Fitting a helical minibinder to a GtrA-like protein

A surface made largely of alanine, valine and glycine gives a binder few polar groups to recognize, so the fit must come mostly from shape. The helical site on this GtrA-like protein from Actinomycetes poses that problem, and adds aromatic residues at one end and a cluster of arginines at the other. A partner has to cover the nonpolar middle while accommodating the charges around it.

Target sequence: MDPWQRQVSLARATIAWSVVSTAVGAPLAARGDDFWRAFGRQQVGWAAVDVGVVVVAGALRKRRMRRSGNPYAPTVLQRERRVLRRVLLANAAADALYVAGGVWLWRAGRDRPARAGAGAGIVVQGAFLCVHDTVQALRG

Starting binder, 76 residues: DDDDDDDDDDEKLQIIIMFILKDYFFKYFTSPVDDDDDGDGGEAVFSIIALTTTAAKAIENDQDPAAVLAALLEAL

Every structure and outcome here is a computed prediction, with no affinity measurement behind it. The binder meets the site mainly through its first two helices. Each design changes the binder and is compared with the parent, the best design up to that point.

With Leu21Gln + Ile59Gly, modelled binding to the target drops sharply. In the parent, Leu21 of the first helix lies against target Gly52 and Val53, while Ile59 of the second covers target Ala59, Leu60 and Arg63. The variant has no reliable placement. Burying a polar amide and removing a nonpolar side chain could each be costly, and their effects cannot be separated.

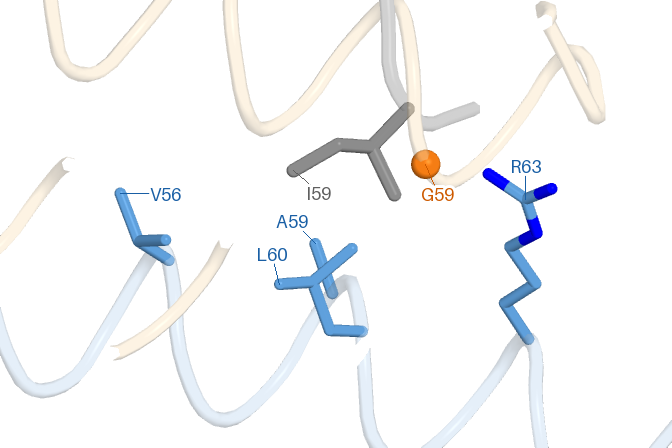
Ile59Gly beside target Val56, Ala59, Leu60 and Arg63, with the old side chain gray, the new one orange and target residues blue. Throughout, dashed lines are the polar contacts of just the one model drawn; the text follows the consensus of the predictions, so the two can differ.

The Ile48Gly + Thr52Arg + Asp62Glu variant is predicted to be a much weaker binder. The parent's Ile48 rests on target Ala48 and Val49, its Thr52 on target Gly52 and Val55, and its loop residue Asp62 pairs with target Arg66 and Arg67. Again no dependable complex emerges. Glycine may leave a gap, and arginine seems poorly suited to a close, nonpolar contact.

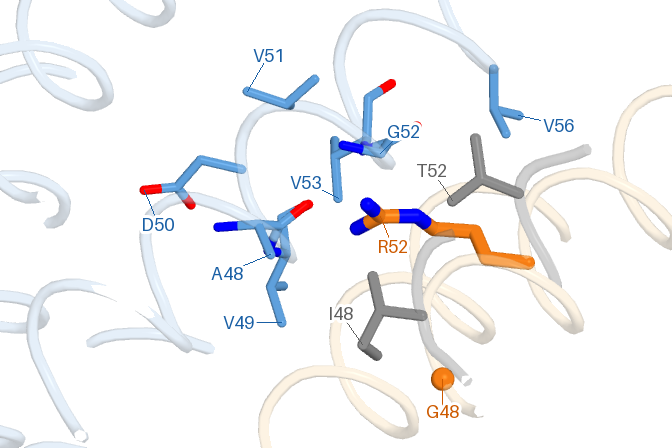
Thr52Arg and Ile48Gly, laid onto the parent's pose, near target Ala48, Val49, Gly52 and Val53.

Binding with Met18Tyr is predicted to worsen greatly. The binder's Met18 fits among target Val53, Ala90, Asn91 and Ala94, and this change alone leaves the docking uncertain. A rigid phenol ring probably adapts less well to that space than a flexible thioether does.

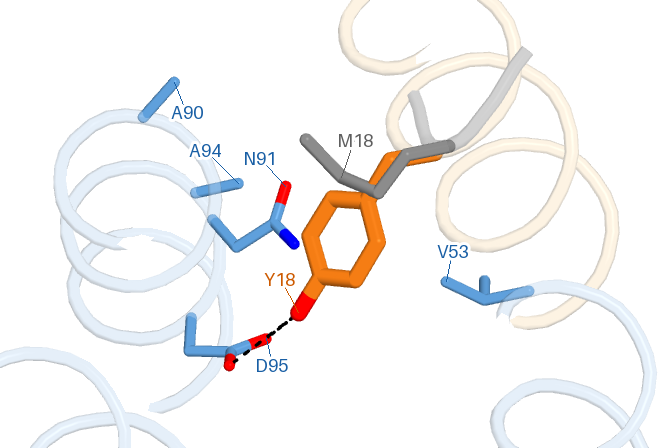
Met18Tyr among target Val53, Ala90, Asn91 and Ala94.

With Asp3Val + Gly41Phe, modelled binding rises. Neither binder position previously holds a steady contact, and Val3 still has none. Phe41, in the second helix, now lies against target Arg41 and Val44, although binder Val45 loses its contact with target Ala48. The added ring is the likelier contributor, since it can cover both valine and the aliphatic stem of arginine, but it is not tested alone. Both changes are carried forward.

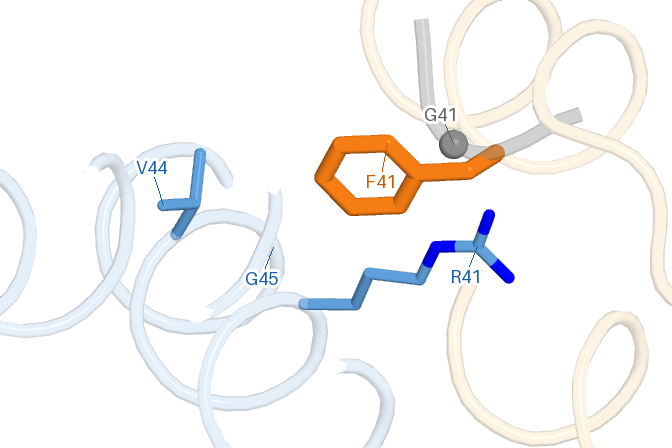
Gly41Phe beside target Arg41, Val44 and Gly45.

The Asp7Asn + Asp62Gly + Val68Thr variant is computed to be the weaker binder. Asn7 lies against target Arg64 and Arg79 but gives up the aspartate's salt bridges to Arg79 and Arg82. Gly62 forfeits those to target Arg66 and Arg67, and Thr68, like the valine, stays clear of the target. Losing charge pairs in both places may explain the decline.

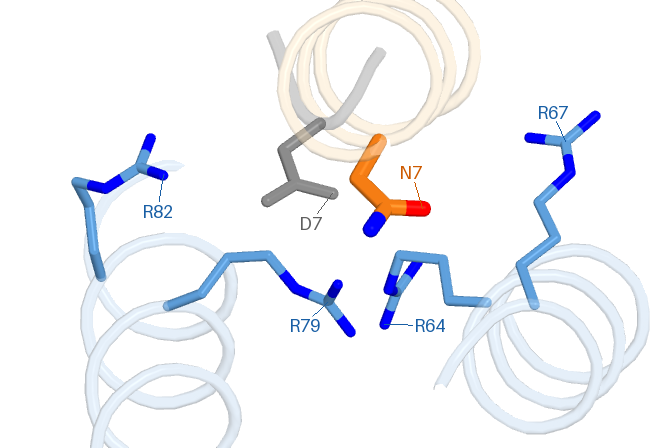
Asp7Asn near target Arg64, Arg67, Arg79 and Arg82.

Binding with Met18Thr + Asp36Tyr + Asp38Glu is predicted to hold. Thr18 retains only target Val53 from the methionine's surroundings, and binder Lys22 loses its hydrogen bond to target Asn91. Glu38 preserves the salt bridge to target Arg41, while Tyr36 newly grazes target Arg37 and Arg41. A smaller residue at position 18 appears tolerable in this combination, but the parent stays.

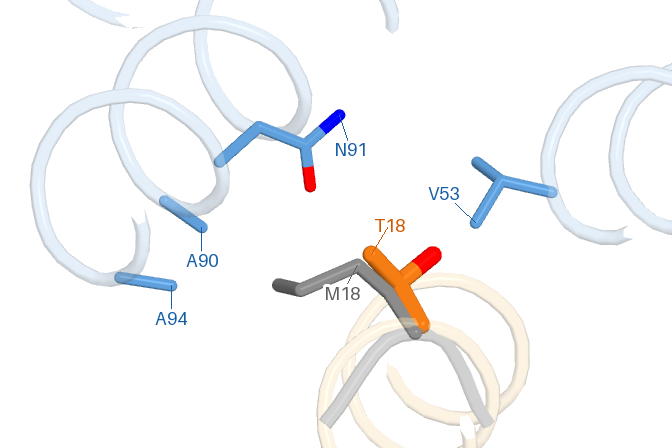
Met18Thr among target Val53, Ala90, Asn91 and Ala94.

With Gln14Met + Asp37His + Asp38Val, modelled binding drops. Met14 keeps target Ala57 and Leu60 but trades Val87 for Val56. His37 skirts target Arg41 as the aspartate does, whereas Val38 cannot maintain the salt bridge to it. Binder Leu21 also leaves target Gly52 and Val53, so the cost could be electrostatic, a shift in packing, or both.

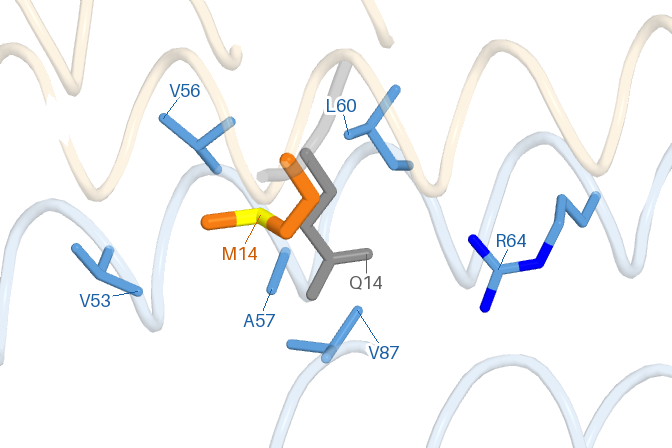
Gln14Met near target Val56, Ala57, Leu60 and Val87.

The Phe29Ser variant is predicted to be a far stronger binder. Late in the first helix, Phe29 only brushes target Gln42, whereas Ser29 forms a hydrogen bond with it. Binder Phe26 also gains contact with target Trp46. A small hydroxyl evidently suits the amide, and removing the ring may let the helix settle more closely. This design becomes the parent.

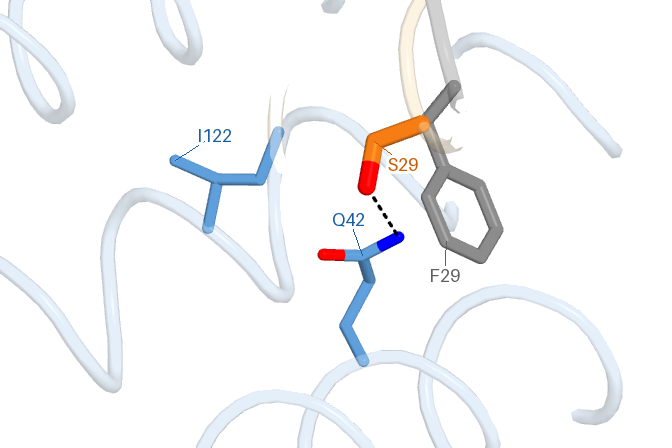
Phe29Ser with target Gln42 and Ile122.

Binding with Pro32Ser is expected to hold. The loop proline has only a glancing contact with target Arg115, and the serine has no lasting one. The position seems to contribute little, and the change is not kept.

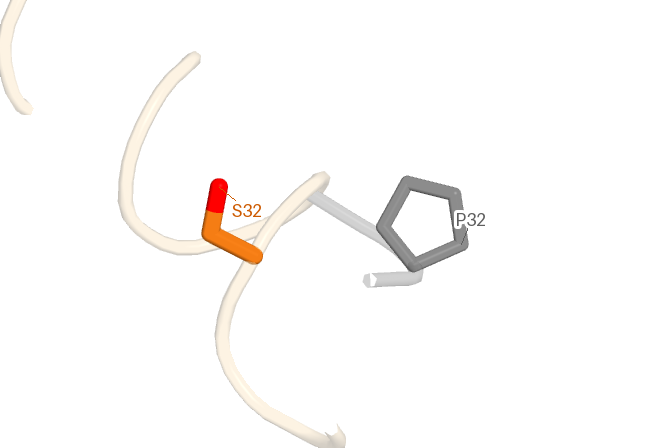
Pro32Ser, with the old binder laid onto the new pose and no target residue close enough to draw.

With Asp7Asn + Gln63Asp, modelled binding holds steady. Asn7 again surrenders the salt bridge to target Arg79 while lying against it and Arg64. Binder residue 63 hydrogen-bonds to target Arg63 through the backbone both before and after, which may explain its tolerance. The parent is retained.

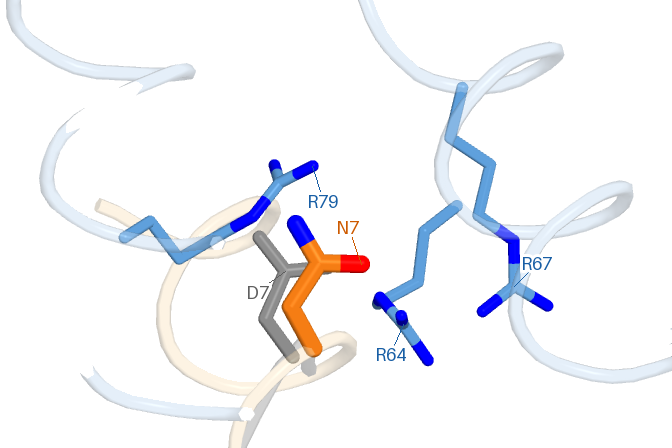
Asp7Asn near target Arg64, Arg67 and Arg79.

The Asp36Gly variant is predicted to be neither stronger nor weaker. Gly36 gains a backbone hydrogen bond to target Arg41, where the aspartate has no regular partner. A bond from a flexible loop may offer little net advantage over water, and the change is set aside.

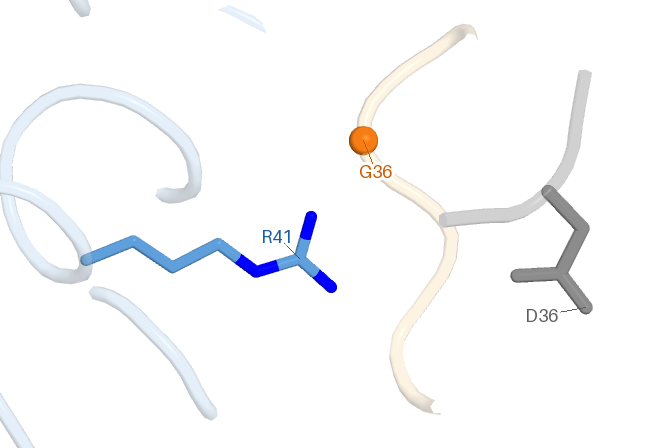
Asp36Gly near target Arg41, with the old binder laid onto the new pose.

Binding with Asp7Asn + Val33Ala + Asp36Gly is computed to hold. Asn7 stays against target Arg79 without the salt bridge, and the loop residues Ala33 and Gly36 come into light contact with target Arg115 and Arg41, respectively. That bridge again looks dispensable, and the parent is unchanged.

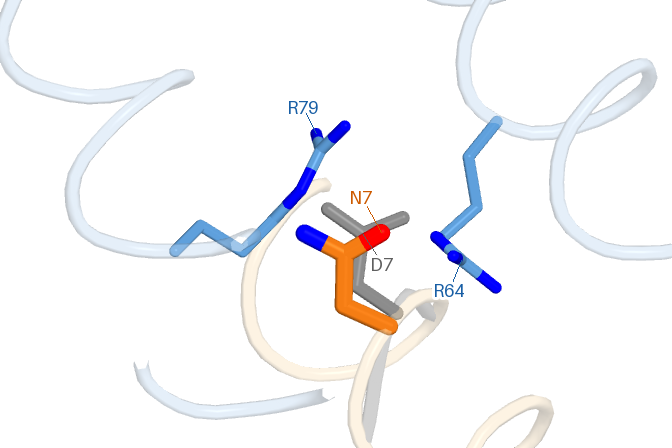
Asp7Asn with target Arg64 and Arg79.

With Ile17Val + Phe26Gln + Tyr28Glu, modelled binding falls. The shorter Val17 no longer reaches target Val56, and Glu28 loses the tyrosine's faint contact with target Arg41. Gln26 hydrogen-bonds to target Gln42 and keeps Ile122, but abandons Trp46, Tyr98 and Gly101. The new polar bond probably cannot repay the lost nonpolar coverage.

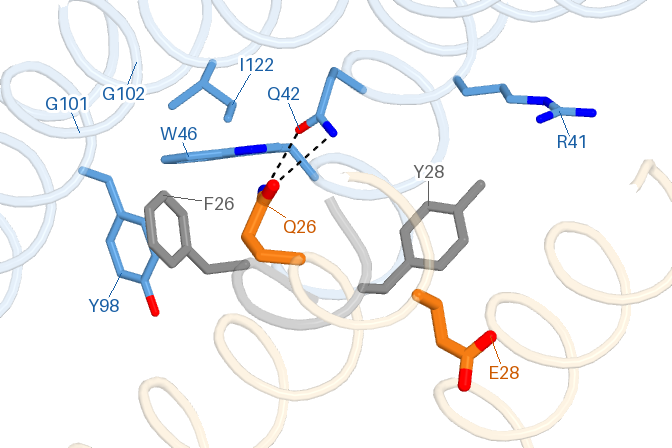
Phe26Gln and Tyr28Glu near target Arg41, Gln42, Trp46, Tyr98 and Ile122.

The Asp6Ala + Asp7Asn + Gln63Asp variant is predicted to be the stronger binder. Unlike the aspartate, Ala6 nestles against target Arg67 and makes a backbone hydrogen bond to it. Asn7 leaves target Arg79, lies along Arg64 and also hydrogen-bonds to Arg67. Asp63 keeps its backbone bond, though binder Asp62 loses its bridge to target Arg67. Since the other two changes are neutral together on the same parent, Asp6Ala makes the difference in this setting, perhaps by steadying the helix and allowing a closer approach. All three are carried forward.

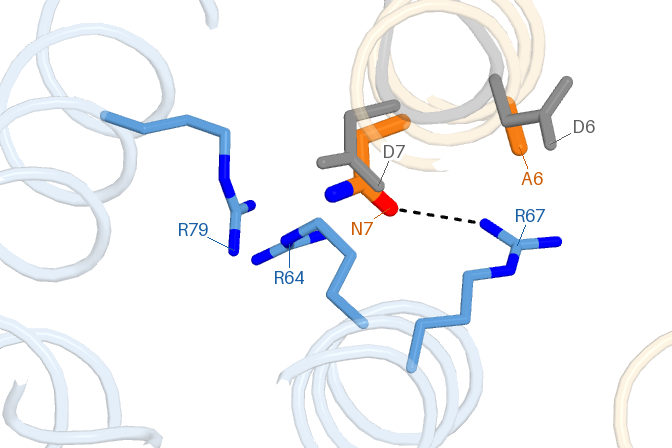
Asp7Asn and Asp6Ala near target Arg64, Arg67 and Arg79.

Binding with Asp35Ser + Asp36Gly + Asp40Glu is predicted to stay level. Ser35 and Gly36 add backbone hydrogen bonds to target Arg41, while binder position 40 remains out of contact. Bonds from this loop once more bring no clear benefit, and the parent stands.

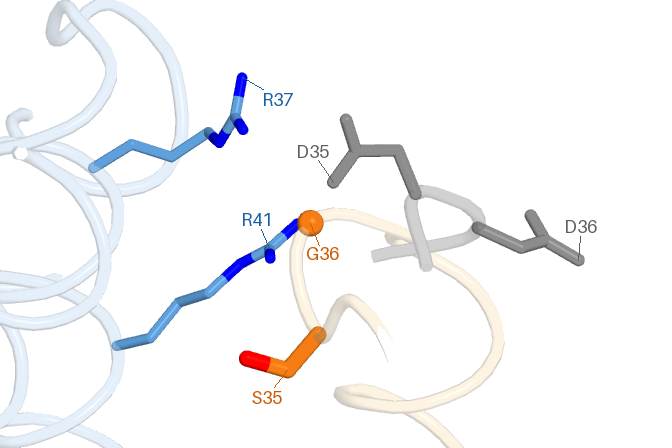
Asp35Ser and Asp36Gly near target Arg37 and Arg41, with the old binder laid onto the new pose.

With Phe25Tyr + Phe41Leu + Ile59Thr, modelled binding declines. Tyr25 keeps the ring's contacts with target Gln42, Gly45, Trp46 and Val49, and Thr59 keeps those of the isoleucine. Leu41 holds target Arg41 and Val44 but misses Gly45, which Phe41 reaches in this parent. Such small differences do not fully explain the result, though reduced nonpolar surface may contribute.

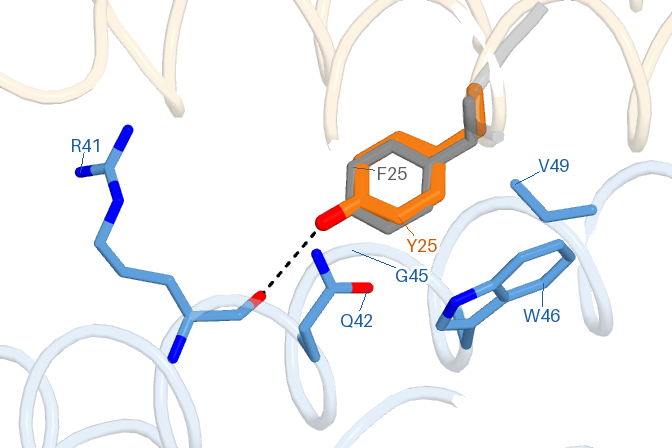
Phe25Tyr beside target Gln42, Gly45, Trp46 and Val49.

The Ile17Leu + Phe25Tyr + Val45Pro variant is computed to be much the weaker binder. Leu17 still meets target Val56, and Tyr25 exchanges contact with target Gln42 for a hydrogen bond to the backbone of Arg41. Pro45, like the valine, only skims target Ala48, but proline lacks the amide hydrogen that a helix needs. A distorted second helix would explain why binder Asp38 loses its salt bridge and binder Phe41 leaves target Val44 and Gly45.

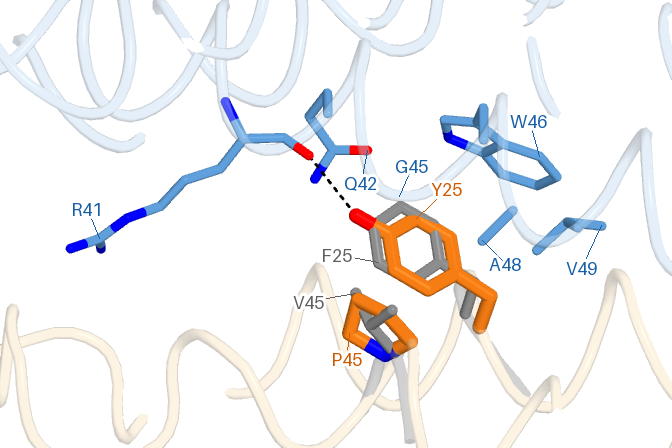
Phe25Tyr and Val45Pro near target Arg41, Gly45, Trp46, Ala48 and Val49.

Binding with Ile17Phe + Phe26Tyr + Ile48Leu is expected to hold. Phe17 still covers target Val56. Tyr26 keeps target Tyr98, Gly101 and Ile122 but not Trp46, and Leu48 keeps target Val49 but not Ala48. Preserving nonpolar bulk seems sufficient here, but the changes are not adopted.

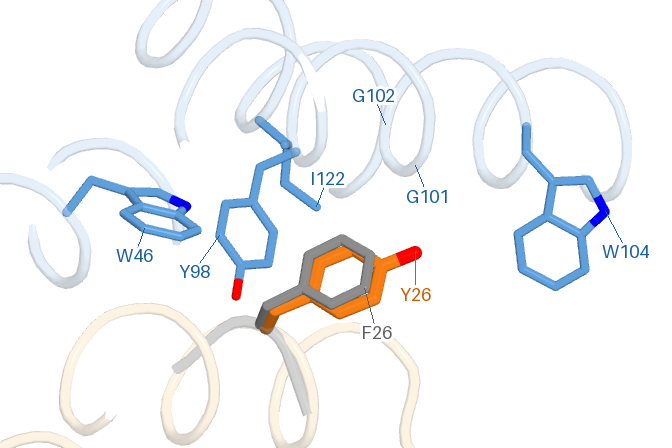
Phe26Tyr near target Trp46, Tyr98, Gly101 and Ile122.

With Glu11Asp + Met18Tyr + Phe19Tyr, modelled binding drops. Asp11 pairs with target Arg79 in place of Arg86, and Tyr19 stays on target Ala94 while adding a hydrogen bond to the backbone of Ala90. Tyr18 does find a position this time, keeping target Val53 and Asn91 but moving from Ala90 and Ala94 toward Ala57 and Val87. Binder Lys22 loses target Val49 and its bond to Asn91, consistent with the ring disturbing its surroundings, although the other changes may share the blame.

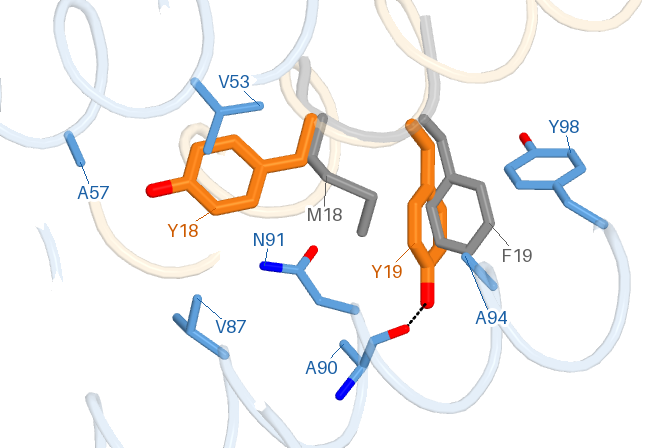
Met18Tyr and Phe19Tyr near target Val53, Val87, Ala90, Asn91 and Ala94.

The best design overall carries Asp3Val + Asp6Ala + Asp7Asn + Phe29Ser + Gly41Phe + Gln63Asp. It is predicted to bind far better than the starting binder, with a confidently modelled interface.

Final sequence: DDVDDANDDDEKLQIIIMFILKDYFFKYSTSPVDDDDDGDFGEAVFSIIALTTTAAKAIENDDDPAAVLAALLEAL

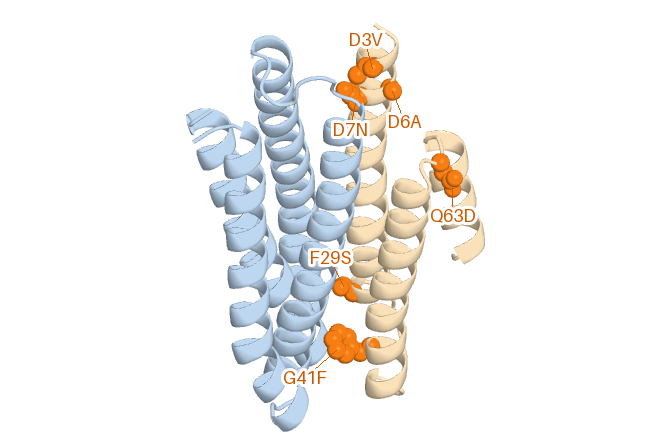
The final complex, with the target pale blue, the binder pale orange and side chains that differ from the start as orange spheres.

The predictions favor a nonpolar binder face across the middle of this site, with Ile17, Met18, Leu21, Phe25 and Phe26 on the first helix and Phe41, Ile48 and Ile59 on the second, alongside a compact Thr52. Positions 17, 26 and 48 appear to accept other bulky, largely nonpolar residues. Within this face, binder Lys22 supplies a polar anchor to target Asn91 and Asp95.

At the edges, the predictions favor small residues and well-placed polar groups: Ser29 for target Gln42, and Ala6 with Asn7 for target Arg67. Acidic side chains at binder positions 10, 11, 38 and 62 meet target arginines, whereas the charge at position 7 is expendable and extra bonds from loop positions 35 and 36 add little. The clearest things to avoid are tyrosine at position 18 and phenylalanine at 29. On the evidence of combined changes, the predictions also disfavor glycine, glutamine or arginine in place of the central packing residues, and proline within the second helix.